User: The target is small ribosomal subunit protein uS5 from Roseiflexus sp.: MIKRRINADELELEERVVQINRVSKVVKGGRRFSFSTVVVVGDGKGHVGIGMGKAAEVPEAIRKGVEAAKKNLIRVPLSGTTIPHEVQMEFAASKVRLLPAAPGTGVIAGRGVRPVLEMAGIKDVLSKRYGSNNPINVVKATFKALSALTSLEEQARMRGMTPRELNLRRMRREPAPQEA

The starting design is a 94-residue minibinder: PSEKDREIKEKAKKLADELARLVEEGASPEEISEKAYRFIKKSGIGKSKELSDIYIILVKIDNAPSFEGDGASPEKQREIFREGVKELKELLSQ

Folding the sequences together gives this model.
Amino acid sequence: MIKRRINADELELEERVVQINRVSKVVKGGRRFSFSTVVVVGDGKGHVGIGMGKAAEVPEAIRKGVEAAKKNLIRVPLSGTTIPHEVQMEFAASKVRLLPAAPGTGVIAGRGVRPVLEMAGIKDVLSKRYGSNNPINVVKATFKALSALTSLEEQARMRGMTPRELNLRRMRREPAPQEA
Amino acid sequence: PSEKDREIKEKAKKLADELARLVEEGASPEEISEKAYRFIKKSGIGKSKELSDIYIILVKIDNAPSFEGDGASPEKQREIFREGVKELKELLSQ
């Protein structure tokens, strides 16, 4: 796919703040505080973005995080209420594995992973986190994993098949291809 | 504090009582988180710099560790929610 920037203004985005940290710094006259935020935006229909903000006040840190997330949107290929295939990605010391799940399973995810999946519109998914539980890295690893998903149509094109042909092979339970 | 902030703070007191009740009744972590999130969305508390400390606690409640994803036992989750609600009530009484 040619990389085109997703226009946030065309989407009905919601925002969810995952974490806020108070950061002190030493200035003339004593200590001053600033805030950093980790923000997820999404339309619940396959578009999701993550961003971080920093400011002297919480509302401004949120606004900056939202603006950053809007500039970092991706389209997540959904398969009904779930993801099209298993994926595992790392960011720094954090590793996140996502697996498709049947309708009614719900979003089985921990802190940092869950808001990214939910804001993308995923209703049924299994996830596992390994390594560092640092929320920033977990959010980034999750986002990276969602970025690596490919649709059935894209997978078929890479193999020189139609989507119907690829789907039929998978229904016969042939050996799975390499992970994404 | 602005009149809007005062109104938000009064609604937050009601929320804190409701969250305390849900925690003690053994409500699911998902229900407790969702109530905190809905309040954040509906109230606009994230836009208030005066109420930032209250907002930060609500974000913690919305993003509490889970058993299935983070290995936090149900008992530990209830303890985390109790502490969050306690902090919330303390700030709201100031």
């Amino acid at each position: 796919m040619i990389k085109r920037r997703i226009n946030a203004d065309e989407l009905e985005l919601e925002e969810r703040v995952v974490q806020i940290n108070r950061v002190s710094k030493v200035v003339k006259g004593g200590r001053r505080f600033s805030f950093s935020t980790v923000v997820v935006v999404g339309d619940g229909k396959g578009h999701v973005g993550i961003g971080m903000g920093k400011a002297a006040e919480v509302p401004e840190a949120i606004r900056k995080g939202v603006e950053a997330a809007k500039k970092n949107l991706i389209r997540v290929p959904l398969s009904g209420t779930t993801i099209p295939h298993e994926v595992q990605m790392e960011f720094a010391a954090s590793k996140v594995r996502l697996l498709p799940a049947a309708p009614g399973t719900g979003v089985i995810a921990g802190r940092g992973v869950r808001p990214v999946l939910e804001m993308a519109g995923i209703k049924d998914v299994l996830s596992k986190r390994y390594g560092s539980n640092n929320p920033i890295n977990v959010v980034k690893a999750t986002f990276k994993a969602l970025s690596a998903l490919t649709s059935l149509e894209e997978q078929a094109r890479m193999r020189g098949m139609t989507p119907r042909e690829l789907n039929l092979r998978r229904m016969r339970r042939e050996p799975a291809p390499q992970e994404a | 504090p602005s009149e809007k902030d005062r109104e938000i703070k009064e609604k937050a007191k009601k929320l804190a009582d409701e969250l305390a009740r849900l925690v003690e009744e053994g409500a699911s972590p998902e229900e407790i988180s969702e109530k905190a999130y809905r309040f954040i969305k509906k109230s606009g508390i994230g836009k208030s710099k005066e109420l930032s400390d209250i907002y930060i606690i609500l974000v913690k409640i919305d993003n509490a560790p889970s058993f299935e994803g983070d290995g936090a036992s149900p008992e530990k989750q209830r303890e985390i929610f109790r502490e969050g609600v306690k902090e919330l009530k303390e700030l709201l009484s100031q």

Where does it sit?

Model: All structures and binding outcomes here come from computation, not measurement. The binder's third helix lies across target strand residues Val17, Val18, Ile20 and Phe35 and helix residues Val58 and Ile62. Its second helix faces the target's Glu14 and Arg16, while its loops reach Glu57 and Pro59 on one side and Ile108 to Arg111 on the other.

User: Trial 1 makes the binder replacements K49L, S52T and D62N. What happens?

Model: The modelled interaction gets weaker. Leu49 rests against target Glu57 and Pro59 as lysine did, and Thr52 adds target Phe35 to its Val58 contact. Neutral Asn62, however, gives up the salt bridge to target Arg16, a plausible cause. Binder Glu68 also leaves target Ile108. The start remains the incumbent, the best design so far.

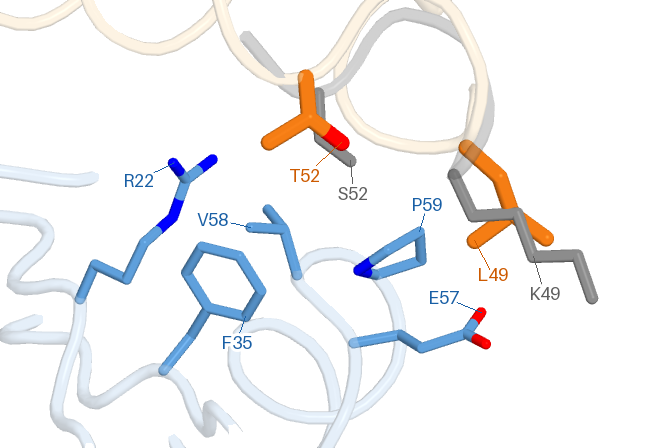
K49L and S52T near target Phe35, Glu57, Val58 and Pro59, with old side chains gray, new ones orange and target residues blue. In every panel, a dashed line is a polar contact in that particular model; the description keeps to bonds found in a majority of the models.

User: What about D62Y and D70W in trial 2?

Model: They are predicted to be severely damaging, and are dropped. Asp62 paired with target Arg16, while loop residue Asp70 lay against target Gly110 and hydrogen-bonded to the Arg111 backbone. The variant cannot be placed reliably, so it is only an inference that bulky, uncharged rings suit these polar spots poorly.

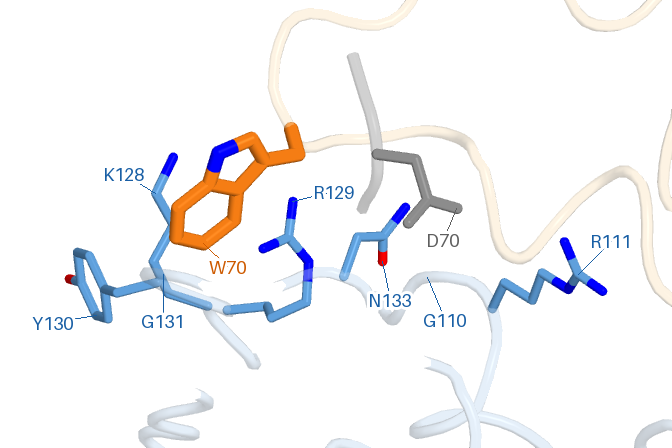
D70W overlaid on the earlier pose, near target Gly110, Arg111 and Arg129.

User: Trial 3 tries E30M and D70G.

Model: This pair underperforms in silico and is not kept. Met30, in the second helix, packs against target Arg114, which glutamate only grazed. Gly70 loses the hydrogen bond to target Arg111 and merely brushes Gly110 and Arg129. That loss may outweigh the new packing.

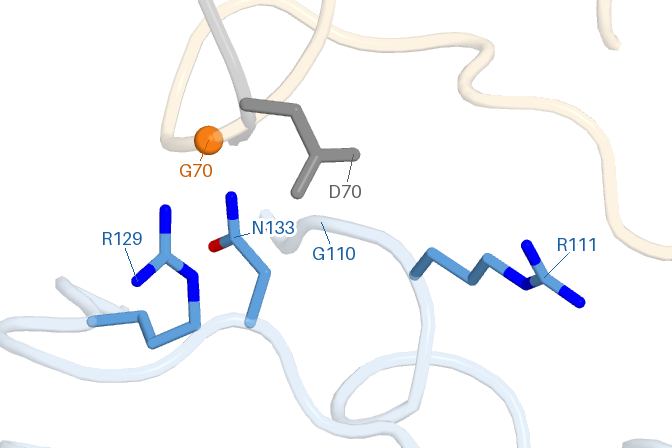
D70G beside target Gly110, Arg111 and Arg129.

User: How do Y55W and I56M fare in trial 4?

Model: They come out far behind in the prediction, with no dependable pose. In the incumbent's third helix, Tyr55 covers target Val17, Ile20, Val58 and Ile62, and Ile56 meets Ile20 and Phe35. Both replacements are still hydrophobic, which suggests that this patch is particular about shape.

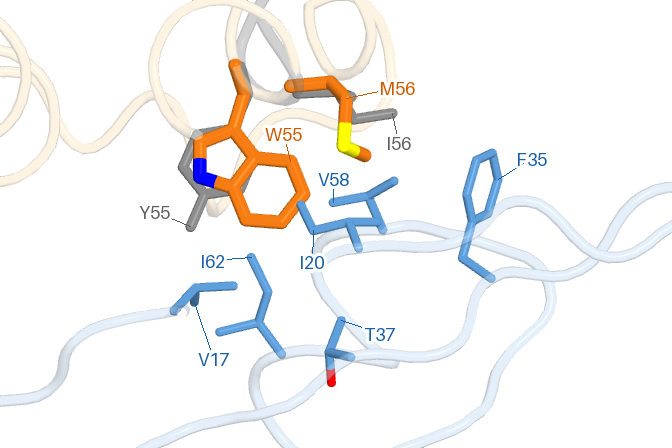
Y55W and I56M overlaid on the earlier pose, among target Val17, Ile20, Phe35, Val58 and Ile62.

User: And trial 5, with G46N and D70Y?

Model: The combination is computed to be unfavorable, so the start stays. Loop residue 46 skims target Pro59 and Ile62 either way. Tyr70 holds no steady contact, and binder Glu68 again leaves target Ile108. With tryptophan, glycine and tyrosine all in losing variants, position 70 seems to prefer its small, polar aspartate.

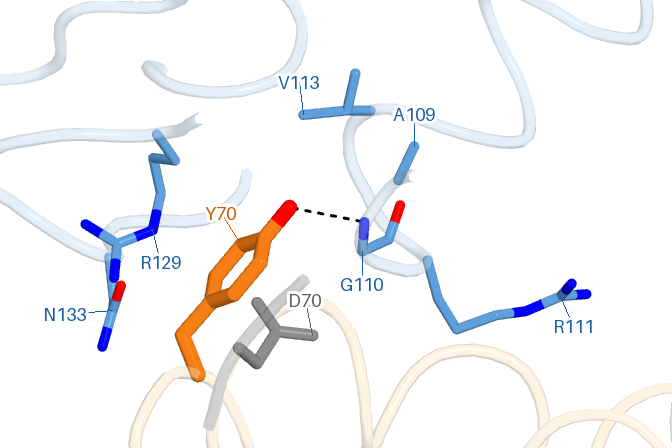
D70Y near target Gly110, Arg111 and Arg129.

User: Trial 6 combines Y37D, K41R and N63E.

Model: It underperforms badly in silico, and its placement is uncertain. In the incumbent, Tyr37 bonds to the target's Glu15 backbone and leans on Arg16, and Lys41 pairs with target Glu14. Asn63, in the third helix, hydrogen-bonds to the backbone of target Val17 and Val18. Disturbing any of these could be responsible.

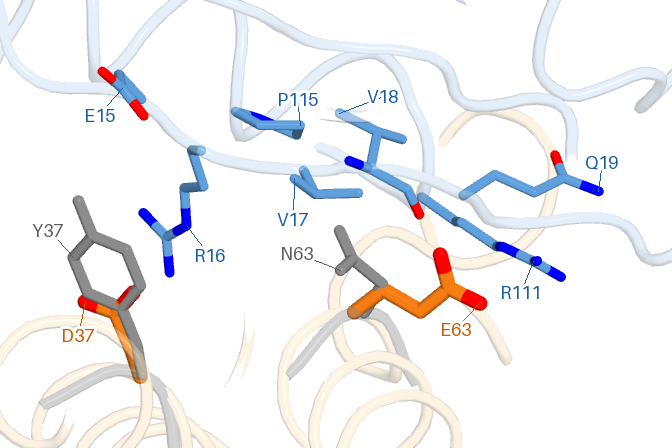
N63E and Y37D overlaid on the earlier pose, along target Glu15 to Gln19.

User: What does Y55W do alongside V59I in trial 7?

Model: The modelled interaction gets much weaker, and no trustworthy pose emerges. Binder Val59 sat against target Val17, next to Tyr55, and both replacements add bulk there. Tryptophan is shared with trial 4, so crowding at 55 is the simplest reading, though it is not isolated.

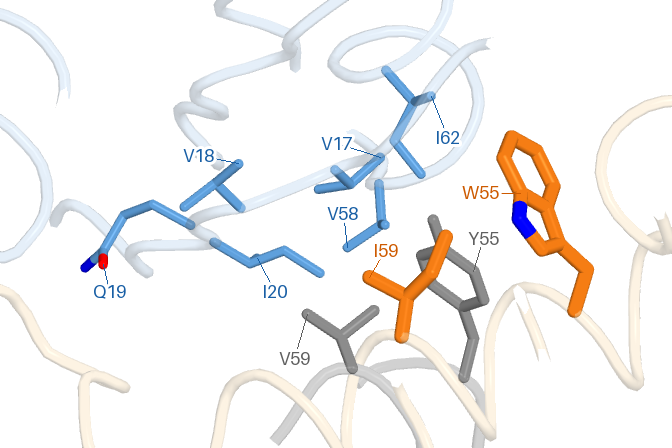
V59I and Y55W near target Val17, Ile20, Val58 and Ile62.

User: Trial 8 brings K47E, K49S and D62E.

Model: This set is predicted to be advantageous and becomes the incumbent. Ser49 hydrogen-bonds to target Glu57, where lysine only packed, while residue 47 still just grazes target Pro59. Glu62 preserves the salt bridge to target Arg16, and binder Glu34 now forms one too. Better polar pairing probably helps, but the credit cannot be divided.

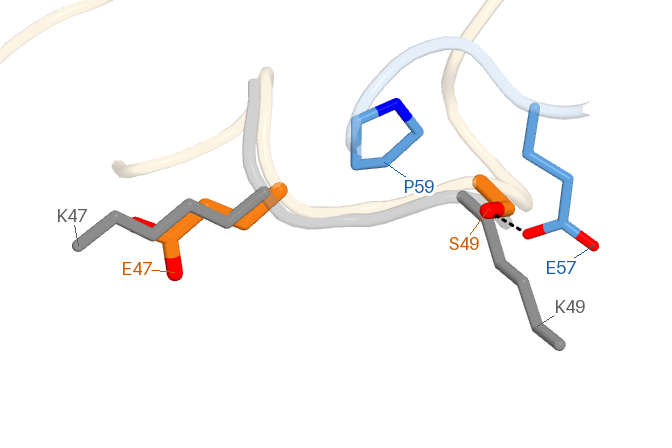
K49S and K47E beside target Glu57 and Pro59.

User: What follows from S33N and N63K in trial 9?

Model: They are computed to be strongly unfavorable, leaving no reliable pose, and are discarded. Ser33, in the second helix, had no steady target contact, so suspicion falls on position 63. Asparagine's short amide can both donate and accept hydrogen bonds along the target's strand, whereas the longer lysine can only donate.

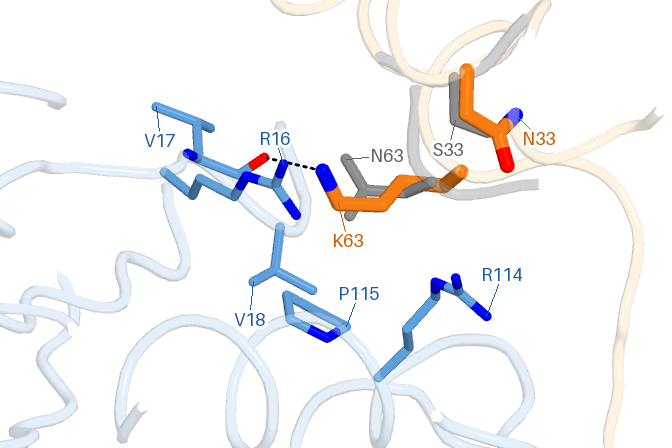
N63K and S33N near target Arg16, Val17, Val18 and Arg114.

User: Trial 10 pairs Y37V with Y55E.

Model: The pair falls far behind the incumbent in the prediction, with no credible placement. Tyr37 was by now hydrogen-bonding to target Glu14, which valine's side chain cannot do. Glu55 would put a charge where the ring covered target Ile20, Val58 and Ile62, likely a costly swap.

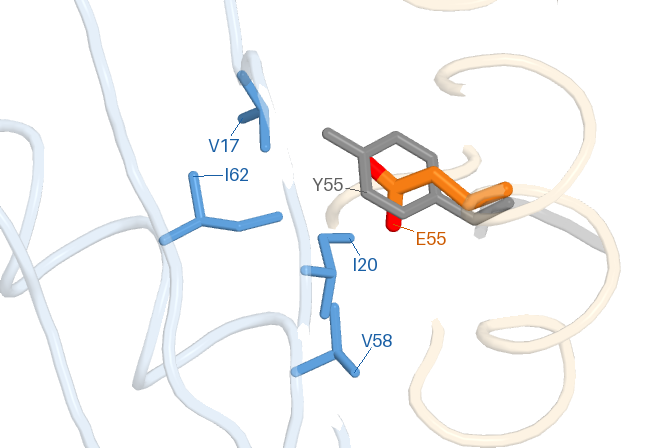
Y55E overlaid on the earlier pose, facing target Val17, Ile20, Val58 and Ile62.

User: And Y37R with P65V, in trial 11?

Model: The modelled interaction gets stronger, and both are carried forward. Arg37 forms a salt bridge with target Glu14 and packs against Arg16, despite their like charges. Loop residue Pro65 hardly reached target Arg111, but Val65 makes a backbone-to-backbone hydrogen bond with it and packs against Arg114. Valine has the backbone NH that proline lacks, which may explain this. The gain comes even though binder Glu34 and Asp53 lose their salt bridges to target Arg16 and Arg22.

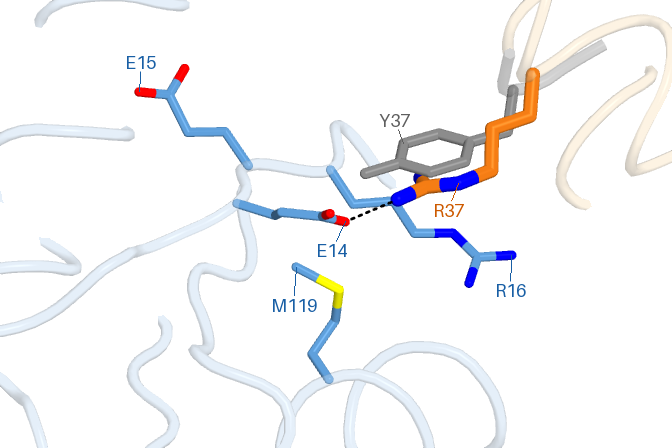
Y37R beside target Glu14, Glu15 and Arg16.

User: Trial 12 tests K41L and N63Q.

Model: These are predicted to be highly damaging, with the pose left unresolved, so the incumbent stands. Leucine cannot reproduce Lys41's salt bridge to target Glu14. Glutamine keeps the amide of Asn63 but is a carbon longer, perhaps too long for the backbone of target Val17 and Val18.

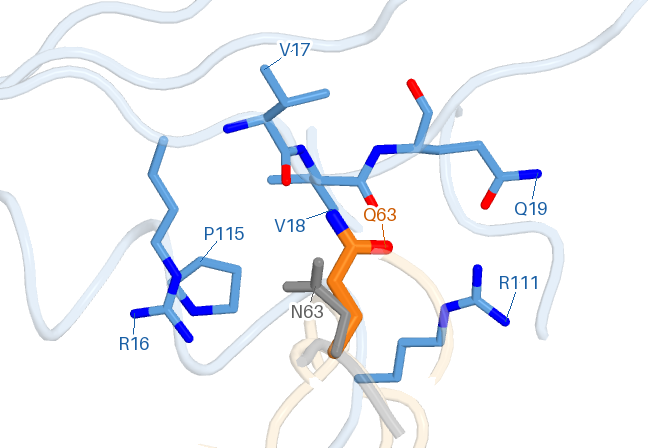
N63Q overlaid on the earlier pose, by target Val17, Val18 and Gln19.

User: How about R37Q and E47R in trial 13?

Model: They are predicted to be tolerated, with about the same result, and the incumbent is retained. Gln37 loses the salt bridge to target Glu14, but also the like-charge approach to Arg16, so the effects may cancel. Residue 47 only brushes target Pro59 with either charge. This hints that Val65 mattered more than Arg37 in trial 11.

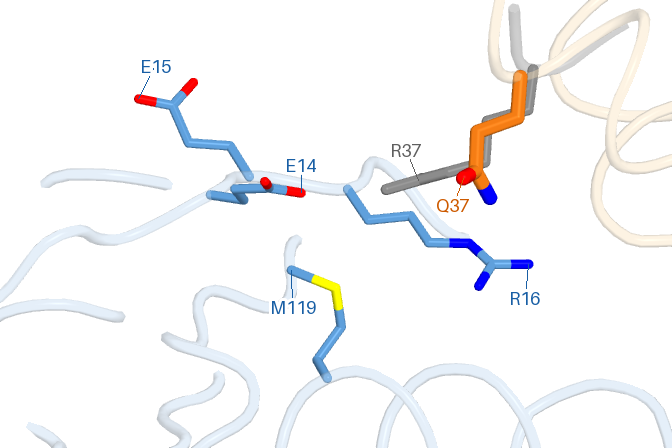
R37Q near target Glu14 and Arg16.

User: Trial 14 makes F67P and A72V.

Model: This variant outperforms the incumbent in silico and takes its place. Pro67 keeps phenylalanine's contacts with target Ile108 and Ala109 and adds Gly110, while binder Asp70 gains a hydrogen bond to the target's Arg129 backbone. Proline may stiffen the loop in a useful shape. Residue 72 has no steady contact before or after, so contacts cannot explain any part it plays.

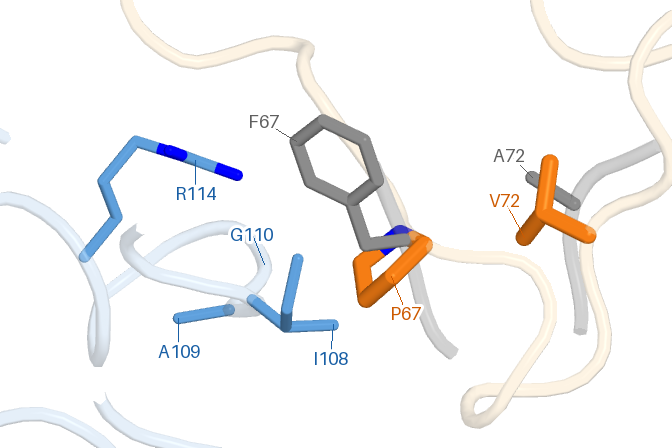
F67P and A72V, with target Ile108, Ala109 and Gly110.

User: What do G46M and N63Y do in trial 15?

Model: They are computed to be very unfavorable, give no convincing pose and are not kept. Gly46 was only in glancing contact with target Pro59 and Ile62, though methionine could restrict its loop. A tyrosine ring at 63 probably cannot fit where asparagine bonded to the target's strand.

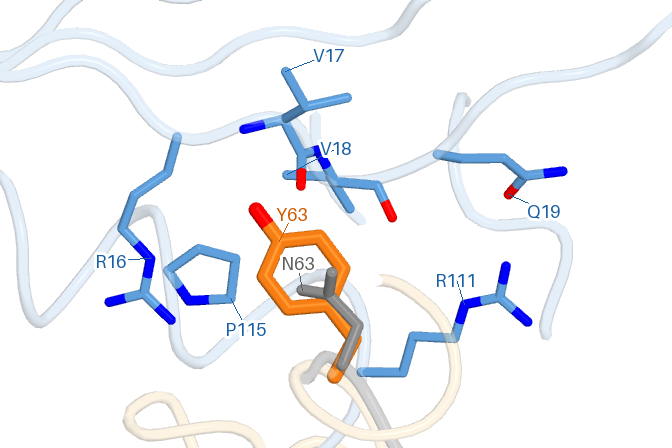
N63Y overlaid on the earlier pose, near target Arg16, Val17 and Val18.

User: Which design is best overall?

Model: The one from trial 14, which comes out far ahead of the start in the prediction and has a confidently modelled interface. It carries Y37R, K47E, K49S, D62E, P65V, F67P and A72V: PSEKDREIKEKAKKLADELARLVEEGASPEEISEKARRFIKKSGIGESSELSDIYIILVKIENAVSPEGDGVSPEKQREIFREGVKELKELLSQ

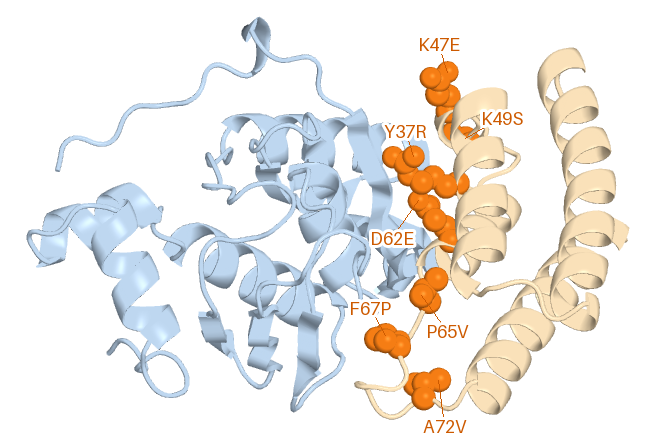
The whole final complex, with the target pale blue, the binder pale orange and side chains that differ from the start as orange spheres.

User: So what does this target want from a binder?

Model: The predictions favor a closely fitted hydrophobic center: binder Tyr55, Ile56 and Val59 over target Val17, Ile20, Phe35, Val58 and Ile62. Beside it they favor Asn63, bonding to the backbone of target Val17 and Val18.

Around that center, they favor complementary polar groups: an acid at binder position 62 for target Arg16, Lys41 for target Glu14, and Ser49 for target Glu57. Binder Glu30 also pairs with target Arg114 in the best design. Positions 37 and 47 appear more flexible. In the binder loop, the preference is for Val65 bonding to the target's Arg111 backbone, Pro67 against target Ile108 to Gly110, and Asp70 reaching the target's Arg129 backbone.

They argue against extra bulk or charge at 55, longer side chains at 63, losing the acid at 62, and glycine or aromatic rings at 70. Because every trial changes several residues, each of these preferences is an inference.